The target was a mycobacterial protein containing an antitoxin Xre/MbcA/ParS-like toxin-binding domain: MGAAASQGGRVNLLGPGKQQIFDLAKQKMGDQVYQWLVTPQPQWEGMHNATPHGLLESGCPACLNAVLEQVEGMPDGD

The starting binder was a nanobody, numbered here sequentially along its chain: EVQLVESGGGLVQAGGSLRLSCVASGIGADTPFLAWYRQPPGNERDWVATIYKDITRYADSVKGRFTVSRDNAKNTLYLQMNSLEPEDTATYYCWDLPNDIWGQGTLVTVSS

Here is the predicted structure of the unmutated complex.
């Protein structure tokens, strides 16, 4: 279930999926999330800059899923 | 608190060029992650370009035509738009991801 959320005065026109994935990544990685967003990933070669940011902004459901799967596999930050 | 103000939009003919500015002000305005998005009339907001530190990334639709840059001394993000097409018509917004702050937007209209 994707709950729509608008926090801190921003508008998320693509709904909660992208925001939810980013929030989880931020929780796990802290400030390293920003570098991660723009870093090409070998497993995504040929897809939308091959970066988490590019995939999240692609409008492609499979692309969002790929990023979510990577984030879910990360160690919890605690 | 950070505030973002876009400027530089206007009416331009196809094939032309335009440079947009986004000035960041307030406490925390020297943010490392800034992006341009655009919203064509009647459509959703689409990503255009991102700059993080010295790293730049571009949506496929604008690669080779648009260049994002910034002047850290002025806390200003720029978007140089070349070879403009009618499909580039949109309201352009800048976004500060770490602070989750958007500007109010600046309208670009490209006539054929």
């Amino acid at each position: 279930m994707g709950a729509a959320a608008s926090q801190g005065g921003r508008v998320n026109l693509l709904g909660p999926g992208k925001q939810q994935i980013f929030d989880l990544a931020k929780q796990k990685m802290g400030d390293q999330v920003y570098q991660w967003l723009v870093t090409p990933q070998p497993q995504w070669e040929g897809m939308h800059n091959a970066t988490p940011h590019g995939l999240l902004e692609s409008g492609c459901p499979a692309c969002l899923n790929a990023v979510l799967e990577q984030v879910e596999g990360m160690p919890d930050g605690d | 608190e950070v505030q973002l103000v876009e400027s530089g939009g206007g009416l331009v003919q196809a094939g032309g060029s335009l440079r947009l500015s986004c000035v960041a002000s307030g406490i925390g305005a020297d943010t490392p992650f800034l992006a341009w998005y655009r919203q064509p009339p009647g459509n959703e907001r689409d990503w255009v370009a991102t700059i993080y530190k010295d790293i730049t990334r571009y949506a496929d639709s604008v690669k080779g035509r648009f260049t994002v840059s910034r002047d850290n001394a002025k806390n200003t993000l720029y978007l140089q738009m070349n070879s403009l097409e009618p499909e580039d018509t949109a309201t352009y917004y800048c976004w500060d991801l770490p602070n989750d702050i958007w500007g109010q937007g600046t309208l670009v209209t490209v006539s054929s």

The site comprised target helical residues Phe22, Tyr34, Gln35, Leu37, Val38, His53 and Glu57, together with nearby loop residues including Asn49 and Thr51. The binder met it with all three CDRs and with framework residues Tyr37 and Trp47. All structures and binding effects described here were computed, and none was measured. Substitutions always refer to the binder, and each variant was built on and compared with the best design so far, the baseline.

Tyr52Leu with Arg57Tyr, both in CDR2, was predicted to be strongly deleterious. Tyr52 had rested against target Tyr34, Gln35 and Val38, while Arg57 had hydrogen-bonded to the Val38 backbone and touched Pro40 and Asn49. No reliable binding mode emerged, so the two effects could not be separated.

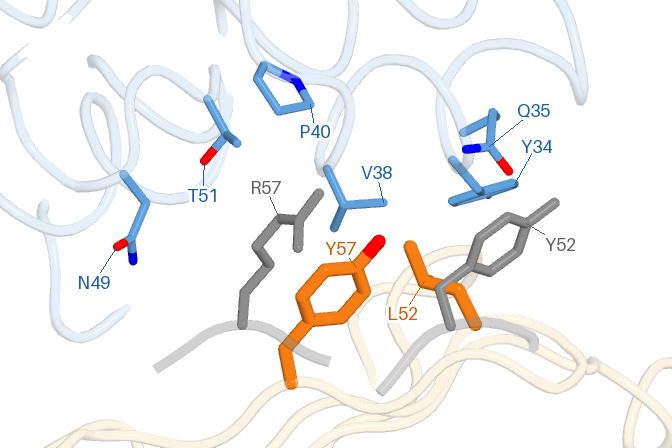
Tyr52Leu and Arg57Tyr near target Tyr34, Val38 and Asn49, with old side chains gray, new ones orange and target residues blue. The close-ups each come from a single predicted structure, whose polar contacts are dashed; some don't hold up in repeat predictions, and the text doesn't count them.

With Asp30Asn and Arg57Glu, the modelled interaction got stronger, and this variant became the baseline. CDR1 position 30 made no persistent contact in either form. In a shifted pose, binder Glu57 gave up arginine's backbone hydrogen bond, formed one with target Thr51, and lay against Val38, Asn49, Thr51 and His53. Binder Lys63 also bonded to target Asn49, although Phe33 lost contact with Val38. The shorter side chain may have fitted this patch more closely.

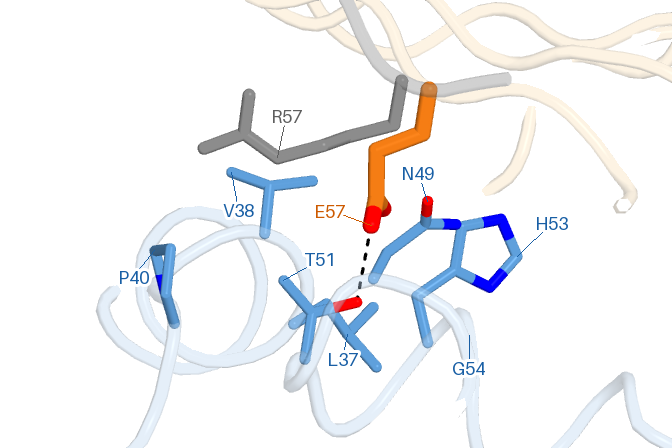
Arg57Glu beside target Val38, Asn49, Thr51 and His53.

Phe33Val with Thr50Ile made the modelled interaction much weaker. In CDR1, Phe33 had covered target Tyr34 and Leu37, and in CDR2, Thr50 had hydrogen-bonded to target His53. The variant had no dependable pose, plausibly because valine reaches less far and isoleucine lacks a hydroxyl.

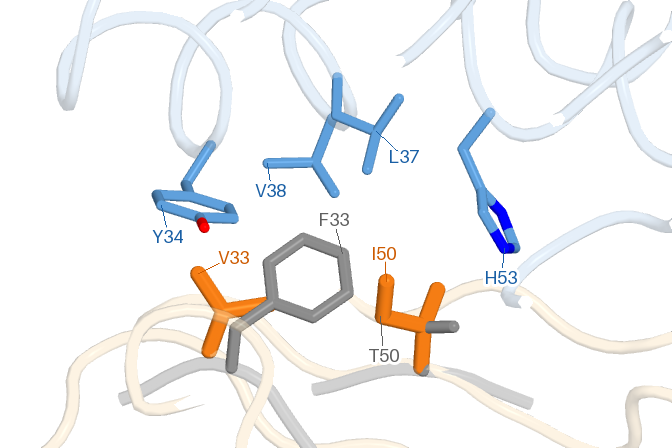
Phe33Val and Thr50Ile near target Tyr34, Leu37 and His53.

Pairing Phe33Val with Leu97Phe was also predicted to be highly deleterious. Leu97, in CDR3, had contacted target Phe22 and Tyr34. No convincing complex formed, suggesting that a ring added at 97 could not replace the one removed at 33.

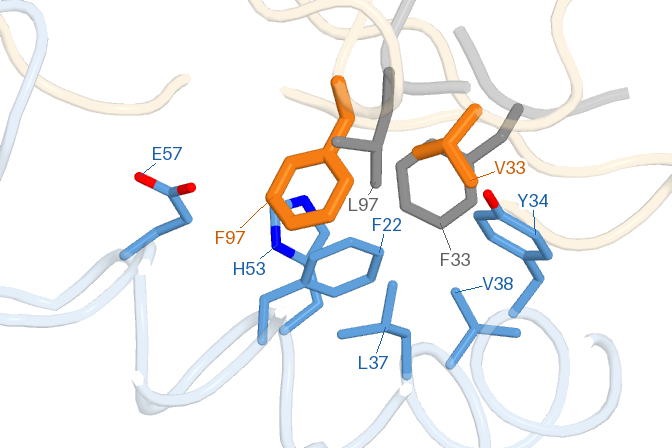
Leu97Phe and Phe33Val near target Phe22, Tyr34 and Leu37.

Tyr52Ser and Pro98Leu greatly weakened the modelled interaction. Both original residues had leaned on target Tyr34, the proline from CDR3. Serine offers little packing surface and leucine lacks proline's backbone constraint, and either could explain why the binder could not be placed reliably.

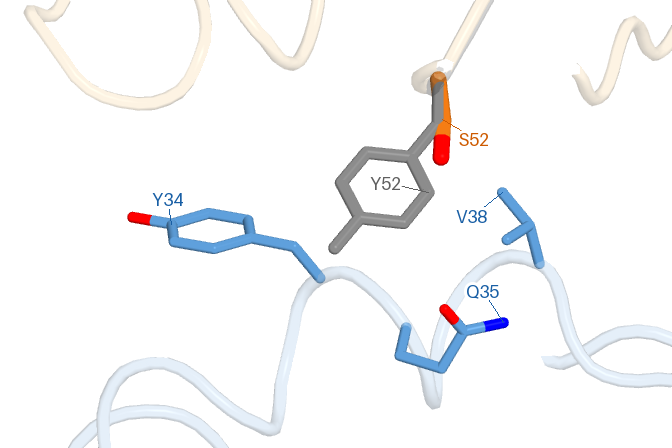
Tyr52Ser, overlaid on the baseline pose, beside target Tyr34, Gln35 and Val38.

The combination of Leu97Phe and Pro98Val was predicted to be deleterious. Phe97 kept leucine's partners and added target Leu37, while Val98 stayed on Tyr34. Binder Phe33 also reached target Val38 and His53, and binder Lys53 hydrogen-bonded to Gln35. These added contacts did not explain the decline.

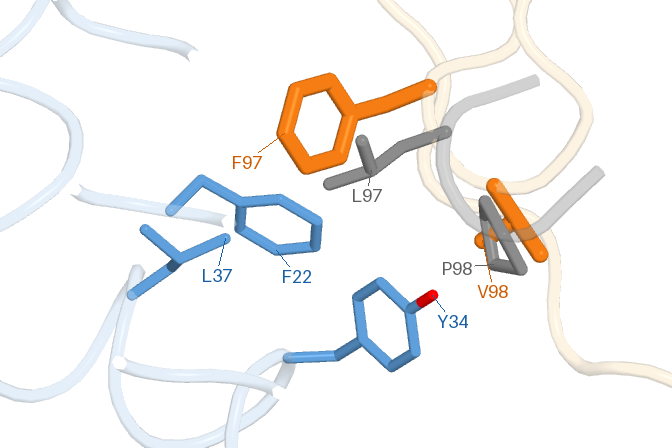
Leu97Phe and Pro98Val against target Phe22, Tyr34 and Leu37.

For Phe33Leu with Tyr52Pro, the modelled interaction was far weaker. Both rings that had met target Tyr34 were removed, and proline may also have distorted CDR2. The resulting pose was too uncertain to interpret.

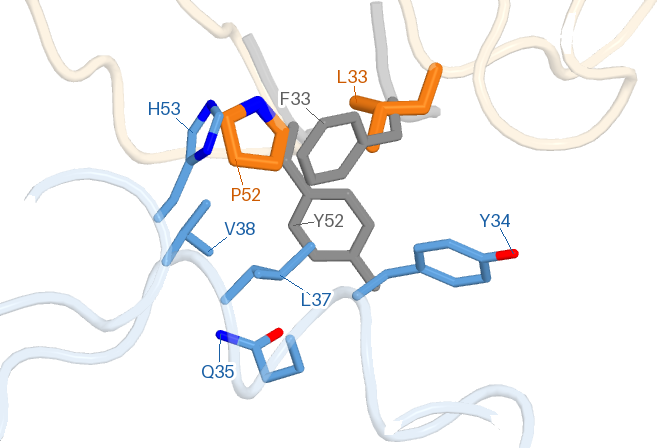
Tyr52Pro and Phe33Leu, overlaid on the baseline pose, near target Tyr34, Leu37 and Val38.

Ile55Met, Tyr58Leu and Leu97Val together were predicted to be strongly deleterious. In CDR2, Ile55 had touched target Val38, and Tyr58 had bonded to Asn49 through its backbone, which leucine could in principle also do. Valine shortened the side chain facing target Phe22 and Tyr34, but without a trustworthy pose the cause remained unclear.

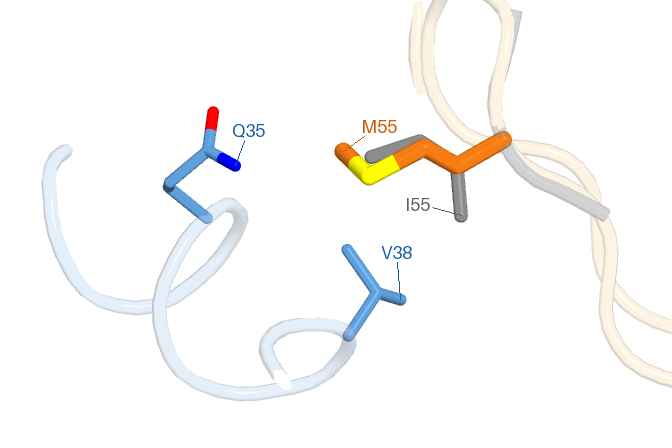
Ile55Met beside target Gln35 and Val38.

Tyr52Trp with Pro98Asp gave a weaker modelled interaction. Trp52 retained all of tyrosine's partners, Asp98 added a hydrogen bond to target Tyr34, and binder Phe33 gained contact with Val38 and His53. The contacts alone did not account for the result, though placing a charge at the interface or loosening CDR3 may have carried a cost.

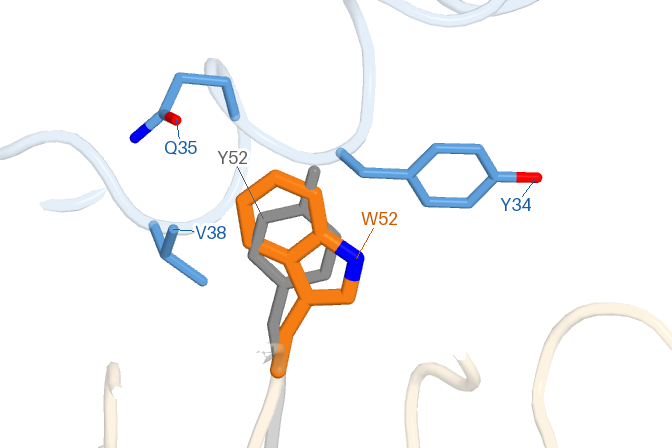
Tyr52Trp against target Tyr34, Gln35 and Val38.

A variant carrying Thr50Asn, Glu57Lys and Trp95Tyr was predicted to be severely deleterious. Binder Thr50 and Glu57 had hydrogen-bonded to target His53 and Thr51, respectively, whereas Trp95 in CDR3 had no lasting contact. Disturbing both polar contacts at once may explain why no credible pose was found.

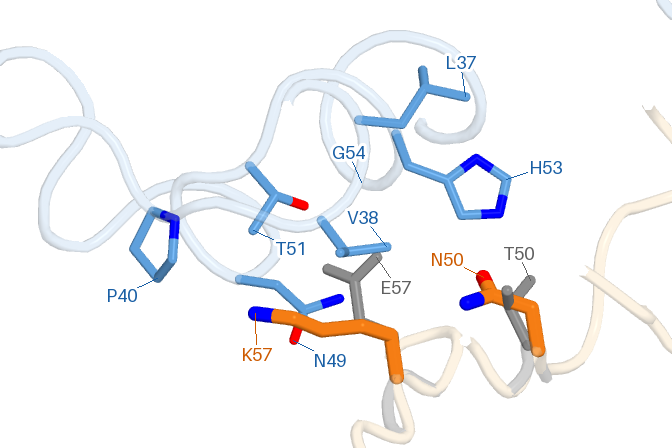
Glu57Lys and Thr50Asn, overlaid on the baseline pose, near target Asn49, Thr51 and His53.

The modelled interaction got much weaker with Asn30Ile, Glu57Ala and Leu97Phe, and the binder's placement became uncertain. Alanine was probably too small to span target Val38, Asn49, Thr51 and His53 as glutamate had. However, Phe97 had already appeared in unfavorable variants, and an effect from the noncontacting position 30 could not be excluded.

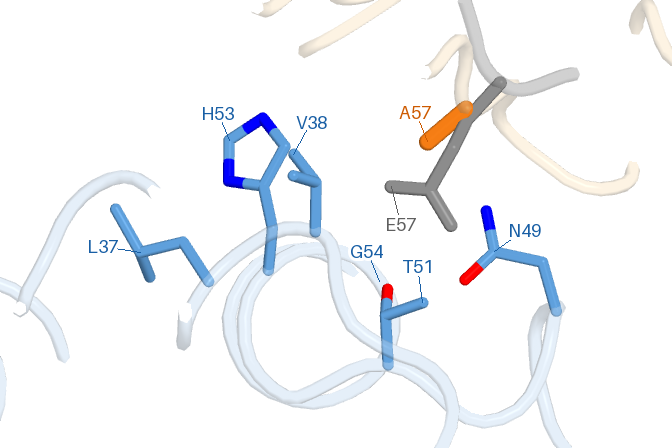
Glu57Ala near target Val38, Asn49, Thr51 and His53.

Tyr52Met with Leu97Asp was predicted to be highly deleterious. It replaced the ring on target Tyr34, Gln35 and Val38 with a flexible chain and put a short carboxylate where leucine had met Phe22. Both changes plausibly eroded packing, and no well-defined complex resulted.

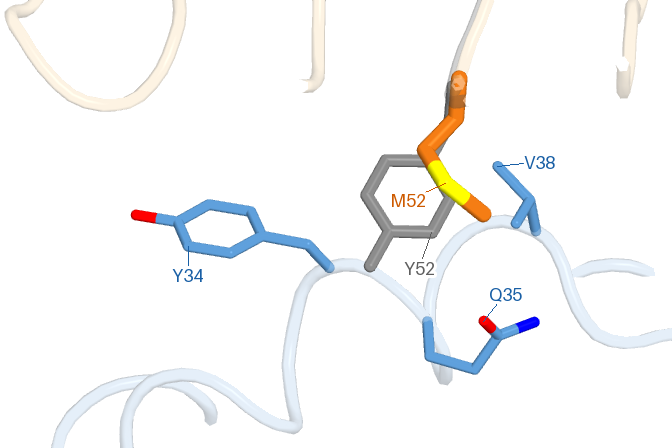
Tyr52Met, overlaid on the baseline pose, beside target Tyr34, Gln35 and Val38.

Phe33Trp with Glu57Gln was predicted to be beneficial and was adopted as the baseline. The larger Trp33 ring kept target Tyr34 and Leu37 and extended to His53. Gln57 left His53 but kept the Thr51 hydrogen bond and added one to the Val38 backbone, consistent with an amide donating where a carboxylate cannot. The bond from binder Lys63 to target Asn49 was lost. Either substitution could have supplied the gain.

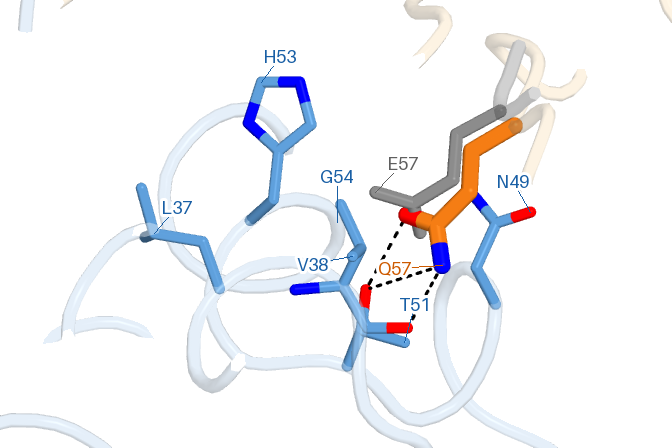
Glu57Gln beside target Val38, Asn49 and Thr51.

Introducing Lys53Arg, Leu97Tyr and Pro98Val weakened the modelled interaction. CDR2 position 53 only grazed target Gln35 before and after. Tyr97 added target Arg10 and Leu37 to leucine's contacts, and Val98 remained on Tyr34. As with Phe97 and Val98 earlier, broader contact brought no advantage, perhaps because the ring or the loss of proline strained CDR3.

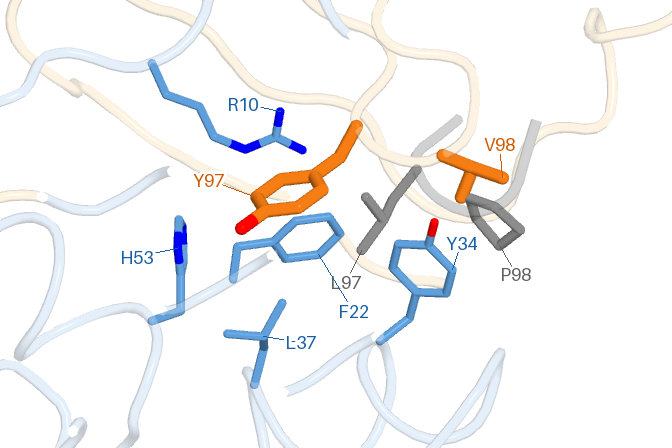
Leu97Tyr and Pro98Val near target Arg10, Phe22, Tyr34 and Leu37.

Gln57Glu with Leu97Glu was predicted to be strongly deleterious. Binder Glu57 hydrogen-bonded to target Thr51 and His53 but lost Val38, while Glu97 touched Phe22 and bonded to Tyr34. Binder Lys63 regained target Asn49, yet Trp47 and Thr50 both lost their hydrogen bonds to His53. Since glutamate at 57 had served in an earlier baseline, the acid beside target Phe22 was the likelier liability, although it was not tested alone.

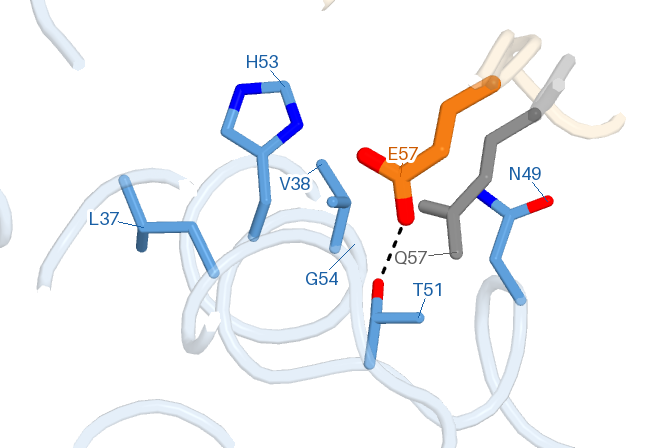
Gln57Glu near target Val38, Thr51 and His53.

Tyr52Leu, Lys53Arg and Tyr58Leu left the modelled interaction far weaker, with no reliable pose. Lys53 had been peripheral and Tyr58 had bonded through its backbone, so the loss of the Tyr52 ring from target Tyr34, Gln35 and Val38 seemed the most plausible cause.

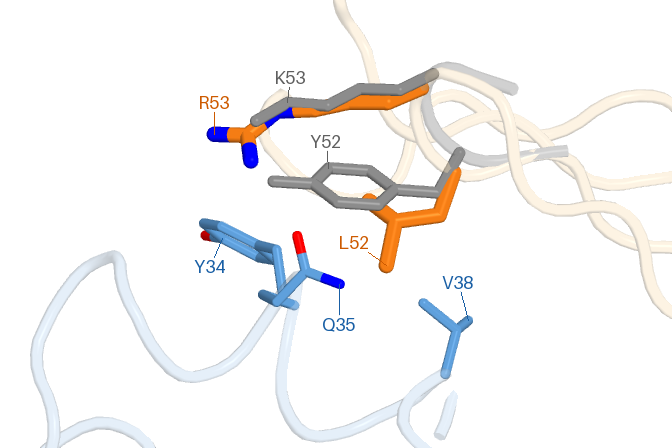
Tyr52Leu and Lys53Arg, overlaid on the baseline pose, near target Tyr34, Gln35 and Val38.

A large deleterious effect was predicted for Trp33Leu with Leu97Phe. The pose moved, and Leu33 held only target Tyr34, losing Leu37 and His53. Phe97 kept Phe22 but traded Tyr34 for Leu37, while binder Pro32 came against Tyr34. The smaller residue at 33 apparently could not bridge the site.

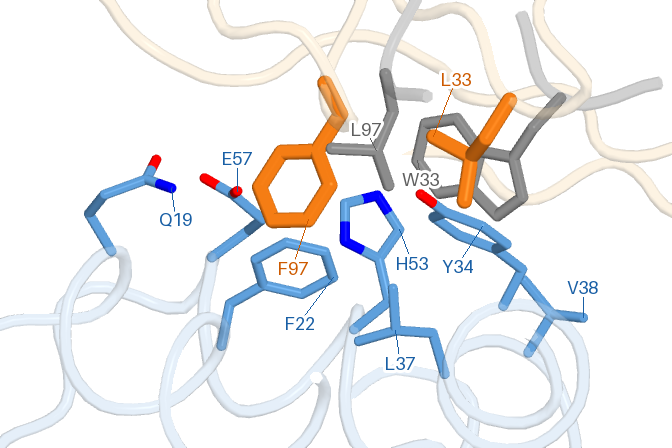
Leu97Phe and Trp33Leu near target Phe22, Tyr34, Leu37 and His53.

With Ile55Gln, Gln57Leu and Leu97Arg, the modelled interaction got stronger, and the variant replaced the baseline. Where isoleucine had simply touched target Val38, Gln55 hydrogen-bonded to its backbone and to Gln35. Leu57 gave up both of glutamine's hydrogen bonds but packed against target Val38, Asn49, Thr51 and His53. Arg97 preserved contact with Phe22 and Tyr34, possibly aided by cation–π attraction to their rings. The individual contributions were not resolved.

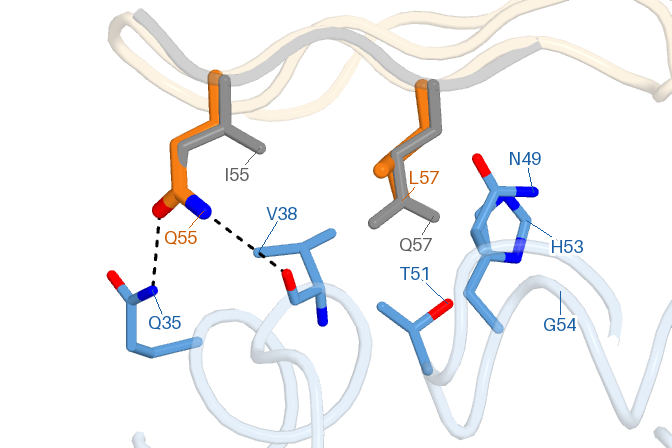
Gln57Leu and Ile55Gln beside target Gln35, Val38, Asn49, Thr51 and His53.

This variant was the best overall. It carried Asp30Asn, Phe33Trp, Ile55Gln, Arg57Leu and Leu97Arg, had a confidently modelled interface, and was predicted to bind far more strongly than the starting design.

Its sequence was: EVQLVESGGGLVQAGGSLRLSCVASGIGANTPWLAWYRQPPGNERDWVATIYKDQTLYADSVKGRFTVSRDNAKNTLYLQMNSLEPEDTATYYCWDRPNDIWGQGTLVTVSS

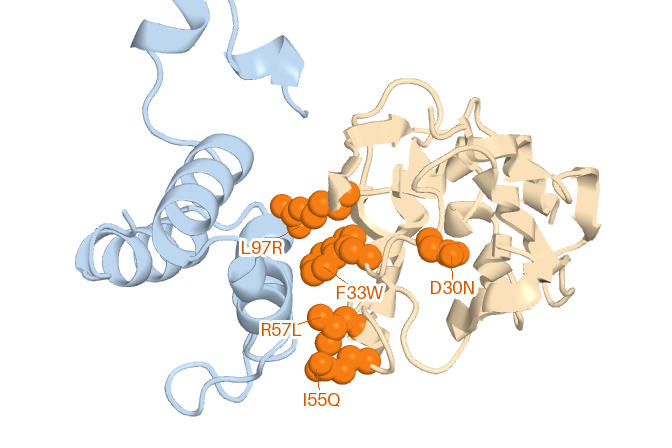
The final complex, with the target pale blue, the binder pale orange and side chains that differ from the start as orange spheres.

Although every substitution was tested in combination, the predictions consistently favored aromatic residues at binder positions 33 and 52, covering target Tyr34, Leu37 and Val38. Trp33, which also reached His53, and Tyr52 filled these roles best, and every variant with a nonaromatic residue at either position fared much worse. The favored designs also kept Thr50 and Trp47 hydrogen-bonded to target His53, Tyr37 to target Glu57, and the Tyr58 backbone to Asn49.

At binder position 57, the predictions favored a medium-sized side chain (glutamate, glutamine or leucine) lying across target Val38, Asn49 and Thr51, with hydrogen bonding apparently optional. The best design added an amide at 55 to engage target Gln35 and the Val38 backbone. Against target Phe22 and Tyr34, the predictions favored leucine or arginine at 97, followed by Pro98. They argued against acidic, aromatic or small residues at 97, against replacing that proline, and against treating extra contacts as sufficient evidence of a better interface.